# Mutating a nanobody against a Steinernema dynein light chain

The nanobody in this study covered a patch of a Steinernema dynein light chain where a strand lies beside a helix. The surface offered exposed backbone, a few hydrophobic side chains and charges of both signs.

Target sequence: MARFFESTRNLAGAEIEVKKVHMDSETRRAVTETVAESLHELPRVDFYRELSRRIKSTMDRRFGSPWHCVVGERFACNTSNDGHGYIHLKVGPYLHVIVYKTSPGPPKRTSANDKSKH

Starting nanobody: QVQLVESGGGLVQAGGSLRLSCAASGRTFSDYAMGWFRQAPGKEREFVAAIDSPYGIKYYADSVKGRFTISRDNAKNTVYLQMNSLKPEDTAVYYCAASRSKNLFGYEPGGDVYWGQGTQVTVSS

This is the structural model for those sequences.
Amino acid sequence: MARFFESTRNLAGAEIEVKKVHMDSETRRAVTETVAESLHELPRVDFYRELSRRIKSTMDRRFGSPWHCVVGERFACNTSNDGHGYIHLKVGPYLHVIVYKTSPGPPKRTSANDKSKH
Amino acid sequence: QVQLVESGGGLVQAGGSLRLSCAASGRTFSDYAMGWFRQAPGKEREFVAAIDSPYGIKYYADSVKGRFTISRDNAKNTVYLQMNSLKPEDTAVYYCAASRSKNLFGYEPGGDVYWGQGTQVTVSS
Repeated sequence: MARFFESTRNLAGAEIEVKKVHMDSETRRAVTETVAESLHELPRVDFYRELSRRIKSTMDRRFGSPWHCVVGERFACNTSNDGHGYIHLKVGPYLHVIVYKTSPGPPKRTSANDKSKH
Repeated sequence: QVQLVESGGGLVQAGGSLRLSCAASGRTFSDYAMGWFRQAPGKEREFVAAIDSPYGIKYYADSVKGRFTISRDNAKNTVYLQMNSLKPEDTAVYYCAASRSKNLFGYEPGGDVYWGQGTQVTVSS
């Protein structure tokens, strides 16, 4: 119990390290900056869920959908992505963030607004 | 323009530690991504570590992860490379690098990169 709460409390000011990346500099910076800002802005309650939601929402708005985000301390992950965007971040001693893009499915009602957000 | 001066190189036994320093001239140091590269005899210059601005995102080559730590002190205009558990394979000339508009991770061509003169690190077995 105490160890779990201390682990989540140590995320303020946590070091962010890029473990692996296959994306351009602008896209990469959007992810890393969103994480860095979220460490100070998001409440600790449900932090992993809220972080993943903020990253996905930010990336979908800025770069077009669909983006995916996994946040956790212990997991295995195998994804089929389209080779355009993938990043793995380590945040502090325990937290890992994976962000990746897949190809869009066939068009349904995708609006141009999704690509023009600032 | 920025000028970079490395220090802290030398001869050390395998398993030992060294801390490299790179002093940068200029008031805009905090705007620069900073990094370390190395070149062993007969090899191409290779990336070692980088630290971005303003959030300090860190990047490491696989060969040094867990052993080397990059850090920066903006008040002193200095970037450091703490090298622990040194191996003979770490023997090289180590160069400090700075870039304002390009990150140093994976070296992206076409950007302005400022280089230091290098400092020799020799790890004896």

With each chain numbered sequentially, not by an antibody scheme, the patch included the target's loop residue Glu15, strand residues between Ile16 and Val21, and a helix face from Arg28 to Glu37. The binder's CDR2 loop spanned strand and helix, framework residues met the strand, and CDR3 reached the target's Val21 and Ser25.

All structures were computed, and every verdict on binding is a prediction from a modelled interface, not a measurement. Each candidate added one mutation to the parent, the best design up to that point, and was compared with it.

## Asn103Phe

The first candidate replaced the binder's Asn103, a CDR3 residue hydrogen-bonded to the target's Ser25, with phenylalanine. By the model, it was less likely to bind, and the starting design remained the parent. The ring only grazed the target's Arg28 and Arg29, so a polar contact had apparently been traded for a hydrophobic group with little to pack against.

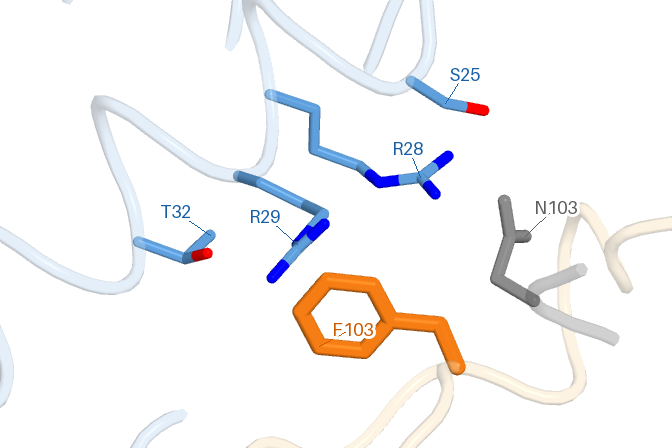
Asn103Phe, with the old side chain in gray, the new one in orange and the target's Ser25, Arg28, Arg29 and Thr32 in blue. These views use one predicted model apiece and draw its polar contacts as dashes; the description keeps to bonds found in a majority of the models.

## Lys58Thr

In CDR2, Lys58 lay against the target's Glu15 and formed a salt bridge with it, while its backbone hydrogen-bonded to that of the target's Ile16 and Val18. Threonine here made predicted binding far less likely, and no reliable pose emerged. Threonine generally suits strand-like backbones, but it is short and neutral, so the missing salt bridge was a plausible cause.

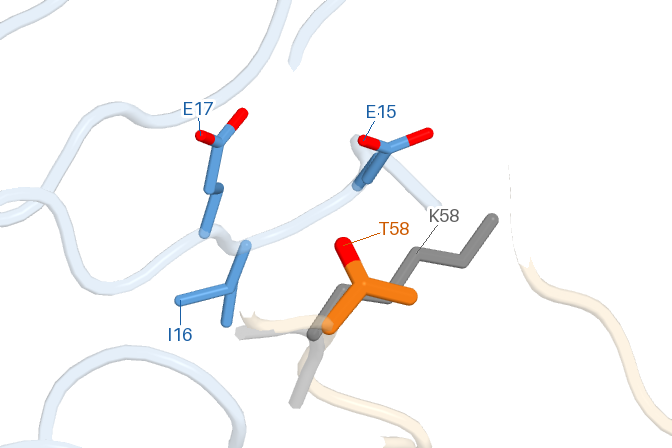
Lys58Thr, laid onto the parent's pose, beside the target's Glu15, Ile16 and Glu17.

## Tyr59Trp

The binder's neighbouring Tyr59 rested on the target's Val18 and Arg28 and hydrogen-bonded to that arginine. With tryptophan in its place, the model judged the candidate far less likely to bind and could not position it with confidence. Tryptophan is also aromatic, but it is bulkier and lacks the hydroxyl, and either difference could have mattered.

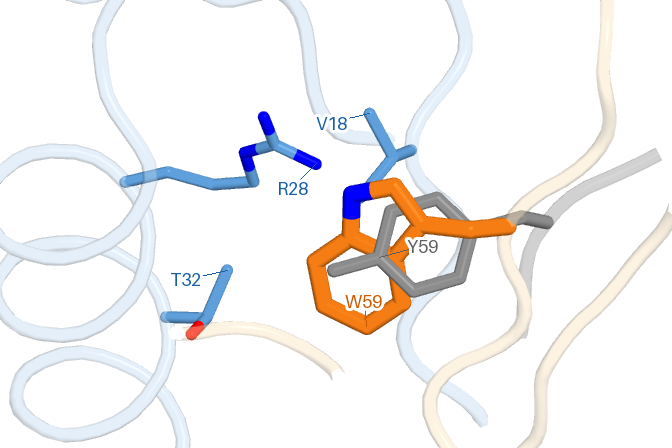
Tyr59Trp among the target's Val18, Arg28 and Thr32.

## Ile57Val

Ile57 of CDR2 sat against the target's Ile16 on the strand and Thr32 on the helix. Mutation to valine shortened it by one carbon. This candidate was more likely to bind, according to the model, and became the parent.

Valine touched the same residues, so the contacts did not explain the gain. Perhaps the smaller side chain fitted more easily between strand and helix while remaining branched and hydrophobic.

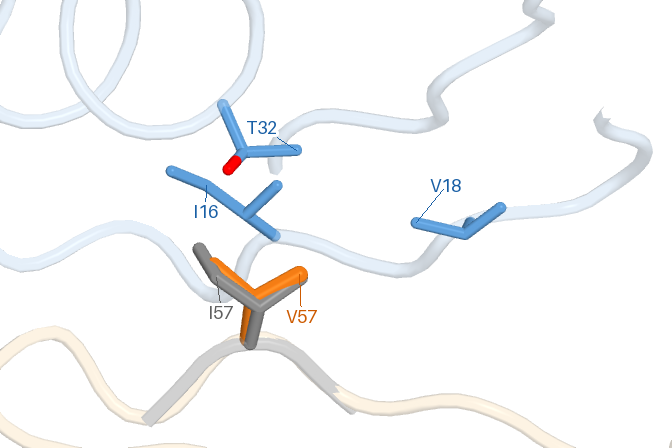
Ile57Val with the target's Ile16, Val18 and Thr32.

## Lys58Thr again

In the parent carrying Val57, Lys58 still had its salt bridge to the target's Glu15 and its backbone bonds to the strand. Threonine was tried in this setting, and the computed likelihood of binding fell sharply. No dependable pose was found, suggesting that valine next door had not relieved the need for lysine.

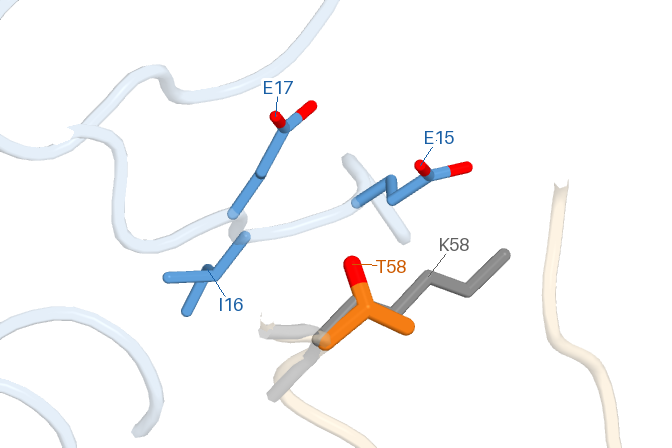
Lys58Thr, superimposed on the parent's pose, near the target's Glu15, Ile16 and Glu17.

## Asp52Ser

Serine next replaced Asp52, a CDR2 residue that formed a salt bridge with the target's Arg29 in this parent. The model rated the candidate much less likely to bind and left its placement uncertain. Serine can form hydrogen bonds but carries no charge, so it probably could not stand in for a carboxylate beside the arginine.

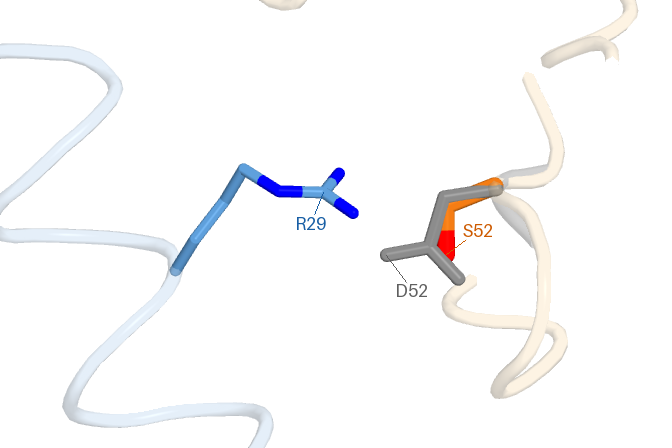
Asp52Ser, laid onto the parent's pose, with the target's Arg29.

## Lys58Gly

Mutating the binder's Lys58 to glycine removed the side chain that paired with the target's Glu15, leaving the backbone atoms that bonded to Ile16 and Val18. Binding became far less likely in the model, with no trustworthy pose. Glycine, like threonine, could not make the salt bridge, and its flexibility may also have loosened the backbone pairing.

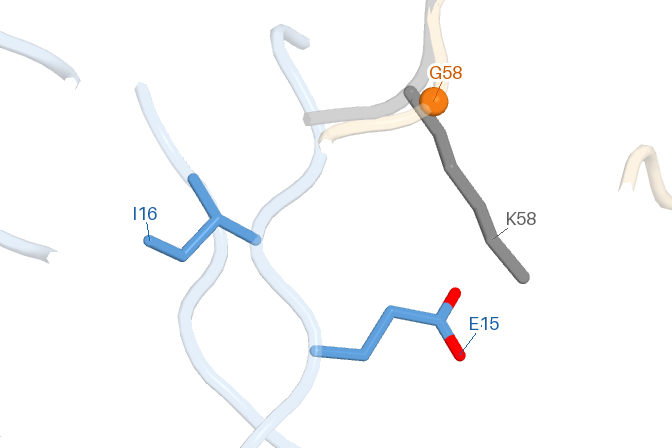
Lys58Gly, placed in the parent's pose, beside the target's Glu15 and Ile16.

## Tyr59Trp again

Tryptophan was now tried alongside Val57, replacing the binder's Tyr59, which still touched the target's Val18 and hydrogen-bonded to Arg28. This candidate was predicted to be far less likely to bind than its parent. Its pose was unresolved, and the repeated result suggested that tryptophan suited this site poorly with either isoleucine or valine at position 57.

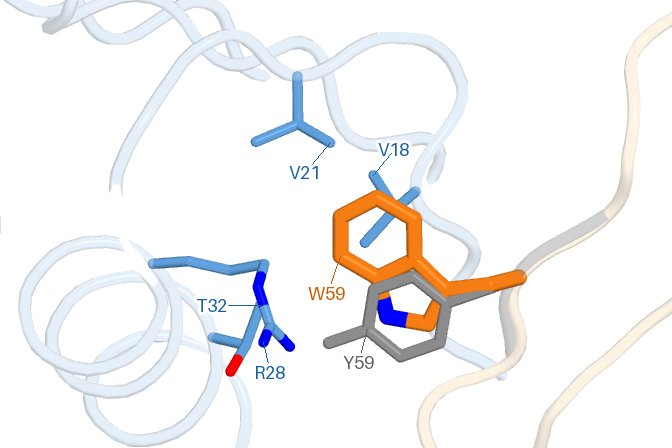
Tyr59Trp, overlaid on the parent's pose, with the target's Val18, Val21, Arg28 and Thr32.

## Tyr55Arg

Tyr55 of CDR2 lay along the target's helix, covering Glu33, Ala36 and Glu37 and hydrogen-bonding to Glu37. Arginine brought a positive charge to this acidic stretch. By the model, the candidate was far less likely to bind.

No convincing pose showed where the arginine went. Opposite charges may attract, but a flexible side chain probably could not reproduce the fit of a flat ring against the helix.

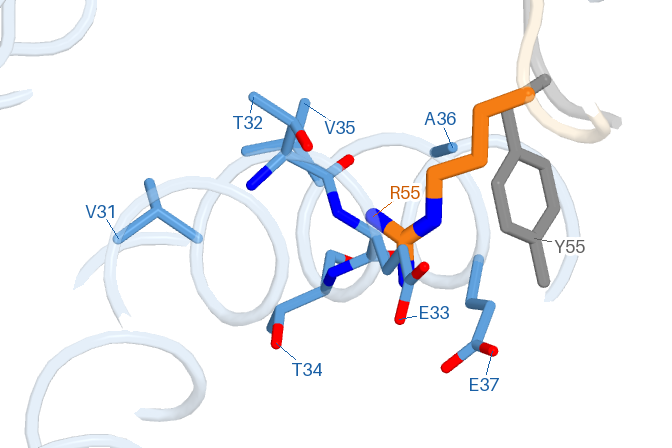
Tyr55Arg, laid onto the parent's pose, along the target's helix around Glu33, Ala36 and Glu37.

## Tyr59Phe

Phenylalanine removed only the hydroxyl of the binder's Tyr59, keeping the ring that had rested on the target's Val18 and Arg28. The predicted chance of binding dropped steeply, and the model settled on no firm pose. Because this mutation isolated the hydroxyl, it suggested that the hydrogen bond to Arg28 was an important part of what tyrosine contributed.

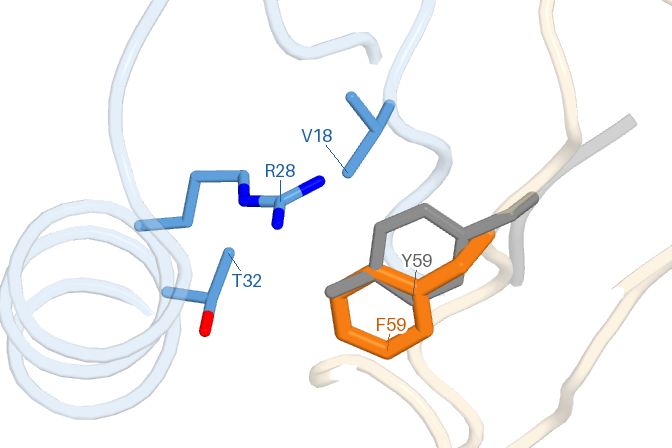
Tyr59Phe beside the target's Val18, Arg28 and Thr32.

## Val57Ala

The binder's Val57, nestled against the target's Ile16 and Thr32, was trimmed to alanine. The resulting candidate was far less likely to bind in the model and could not be placed reliably. Shrinking this side chain had helped once, but a lone methyl group was probably too small to fill the space.

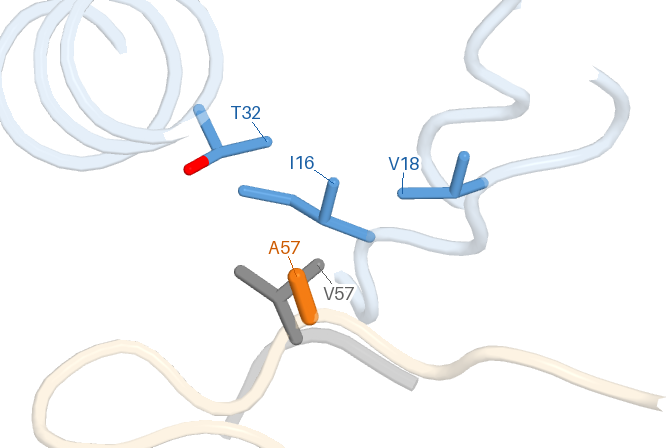
Val57Ala with the target's Ile16, Val18 and Thr32.

## Tyr59Ile

Isoleucine put a branched aliphatic side chain where the binder's Tyr59 had reached both Val18 and Arg28 of the target. The model found binding far less likely.

Ile59 kept the contact with Val18 but lost Arg28. The pose also shifted, and the binder's Tyr55 no longer lay against the target's Glu37. Tyr59 therefore seemed to help position the whole loop, with effects beyond its own contacts.

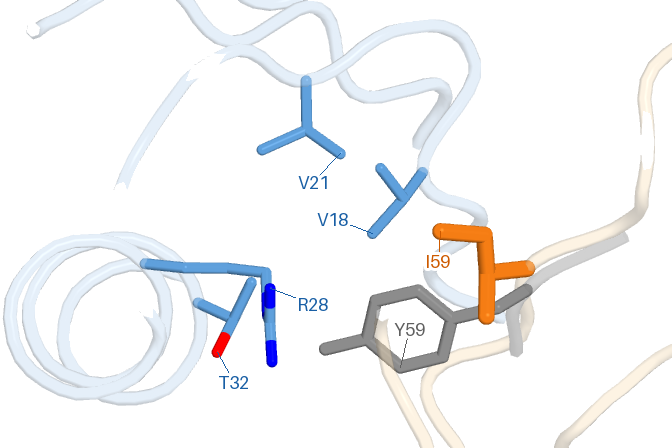
Tyr59Ile among the target's Val18, Val21, Arg28 and Thr32.

## Asp52Lys

Lysine reversed the charge of the binder's Asp52, the salt-bridge partner of the target's Arg29. This made the candidate much less likely to bind, by prediction, and gave no credible pose. Repulsion from the arginine may have contributed, although neutral serine had also fared badly, pointing to loss of the negative charge as the shared cause.

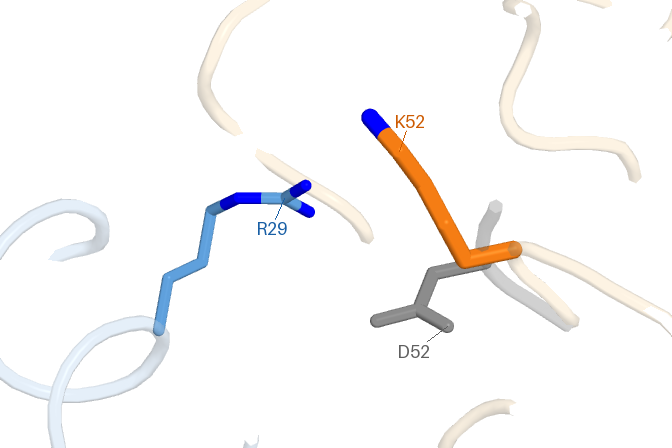
Asp52Lys, superimposed on the parent's pose, with the target's Arg29.

## Val57Thr

Threonine kept nearly the shape of the binder's Val57 but swapped a methyl for a hydroxyl in the side chain facing the target's Ile16 and Thr32. Modelled binding was far less likely, and the binder's position was left in doubt. With size almost unchanged, polarity was the likely problem, since burying a hydroxyl without a good partner is costly.

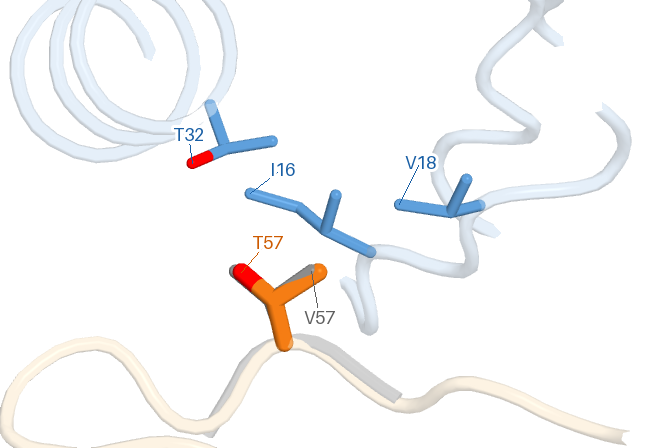
Val57Thr, laid onto the parent's pose, near the target's Ile16, Val18 and Thr32.

## Tyr107Phe

Tyr107 in CDR3 made no lasting contact with the target, and mutation to phenylalanine removed its hydroxyl. The candidate came out far less likely to bind in the model, without a well-defined pose. Contacts with the target offered no explanation, though the hydroxyl may have helped hold the nanobody's own loop in shape.

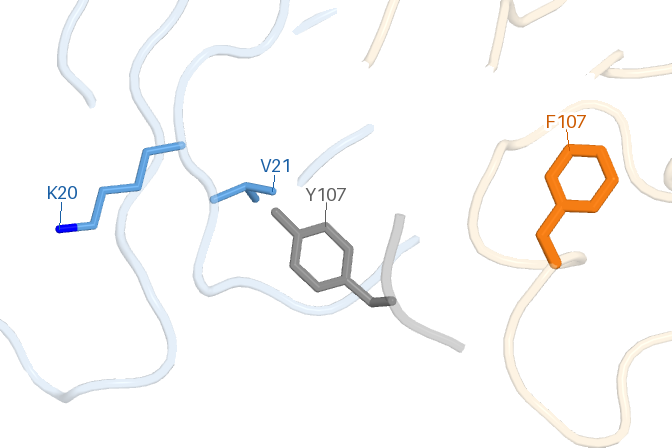
Tyr107Phe, placed in the parent's pose, with the target's Lys20 and Val21.

## Val57Ser

Serine made the binder's Val57 both smaller and more polar where it met the target's Ile16 and Thr32. Compared with the parent, this candidate was predicted to be far less likely to bind. It had no reliable pose, and presumably combined the poor filling of alanine with the polarity of threonine.

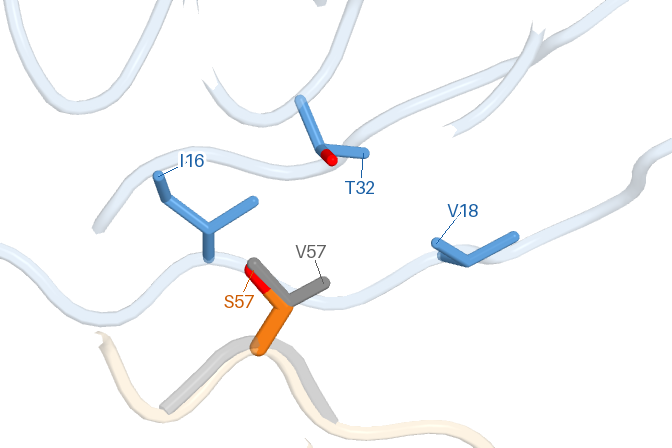
Val57Ser, overlaid on the parent's pose, beside the target's Ile16, Val18 and Thr32.

## Asn103Asp

In the current parent, Asn103 of CDR3 only brushed the target's Ser25. Aspartate kept its size and added a negative charge. The model rated this candidate more likely to bind, and the mutation was kept alongside Val57.

Asp103 formed salt bridges with the target's Arg28 and Arg29. Phenylalanine at this position had merely grazed those arginines, so complementary charge, more than added bulk, appeared to be what this spot rewarded.

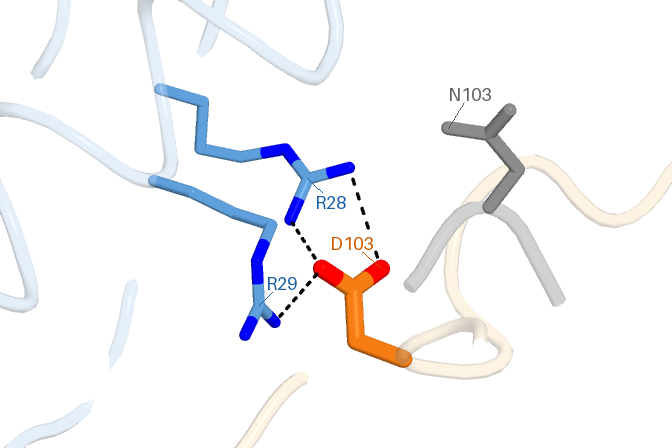
Asn103Asp, with the parent laid onto the new pose, beside the target's Arg28 and Arg29.

## The resulting design

The best design overall carried Ile57Val and Asn103Asp. By the model, it was far more likely to bind than the starting nanobody, and its interface was predicted with confidence.

Final sequence: QVQLVESGGGLVQAGGSLRLSCAASGRTFSDYAMGWFRQAPGKEREFVAAIDSPYGVKYYADSVKGRFTISRDNAKNTVYLQMNSLKPEDTAVYYCAASRSKDLFGYEPGGDVYWGQGTQVTVSS

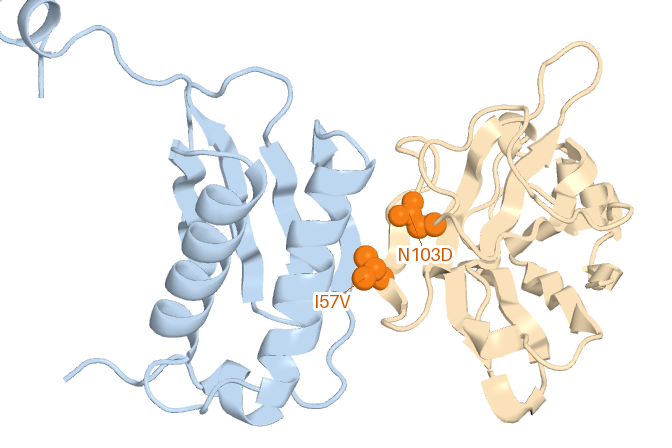
The whole final complex, with the target in pale blue, the binder in pale orange and the side chains from Ile57Val and Asn103Asp as orange spheres.

## What this target wants from a binder

The predictions favored an interface carried largely by CDR2. Along the target's strand, they favored backbone pairing with Ile16 and Val18, with lysine at binder position 58 reaching Glu15. Against the helix, they favored tyrosine at binder position 55, hydrogen-bonded to Glu37, and at position 59, spanning Val18 and Arg28 with its hydroxyl intact. Binder position 57 called for a compact, branched hydrophobic side chain, with valine ahead of isoleucine and smaller or polar residues far behind.

Near the target's Arg28 and Arg29, the predictions favored negative charge, supplied by the binder's Asp103. They also favored keeping the binder's Asp52, although it was tested only before Asp103 arrived and its salt bridge was not among the final contacts. The binder's Tyr60 on Glu17, Lys65 at the backbone of Lys19, and Phe105 on Val21 and Arg28 completed the interface but were never varied.

The changes to avoid, by the model, were removing the charges at binder positions 52 and 58, replacing the contacting CDR2 tyrosines, and setting a hydrophobic ring at position 103. Even the loss of one hydroxyl was strongly disfavored, both at Tyr59 in the interface and at Tyr107, which had no steady contact with the target.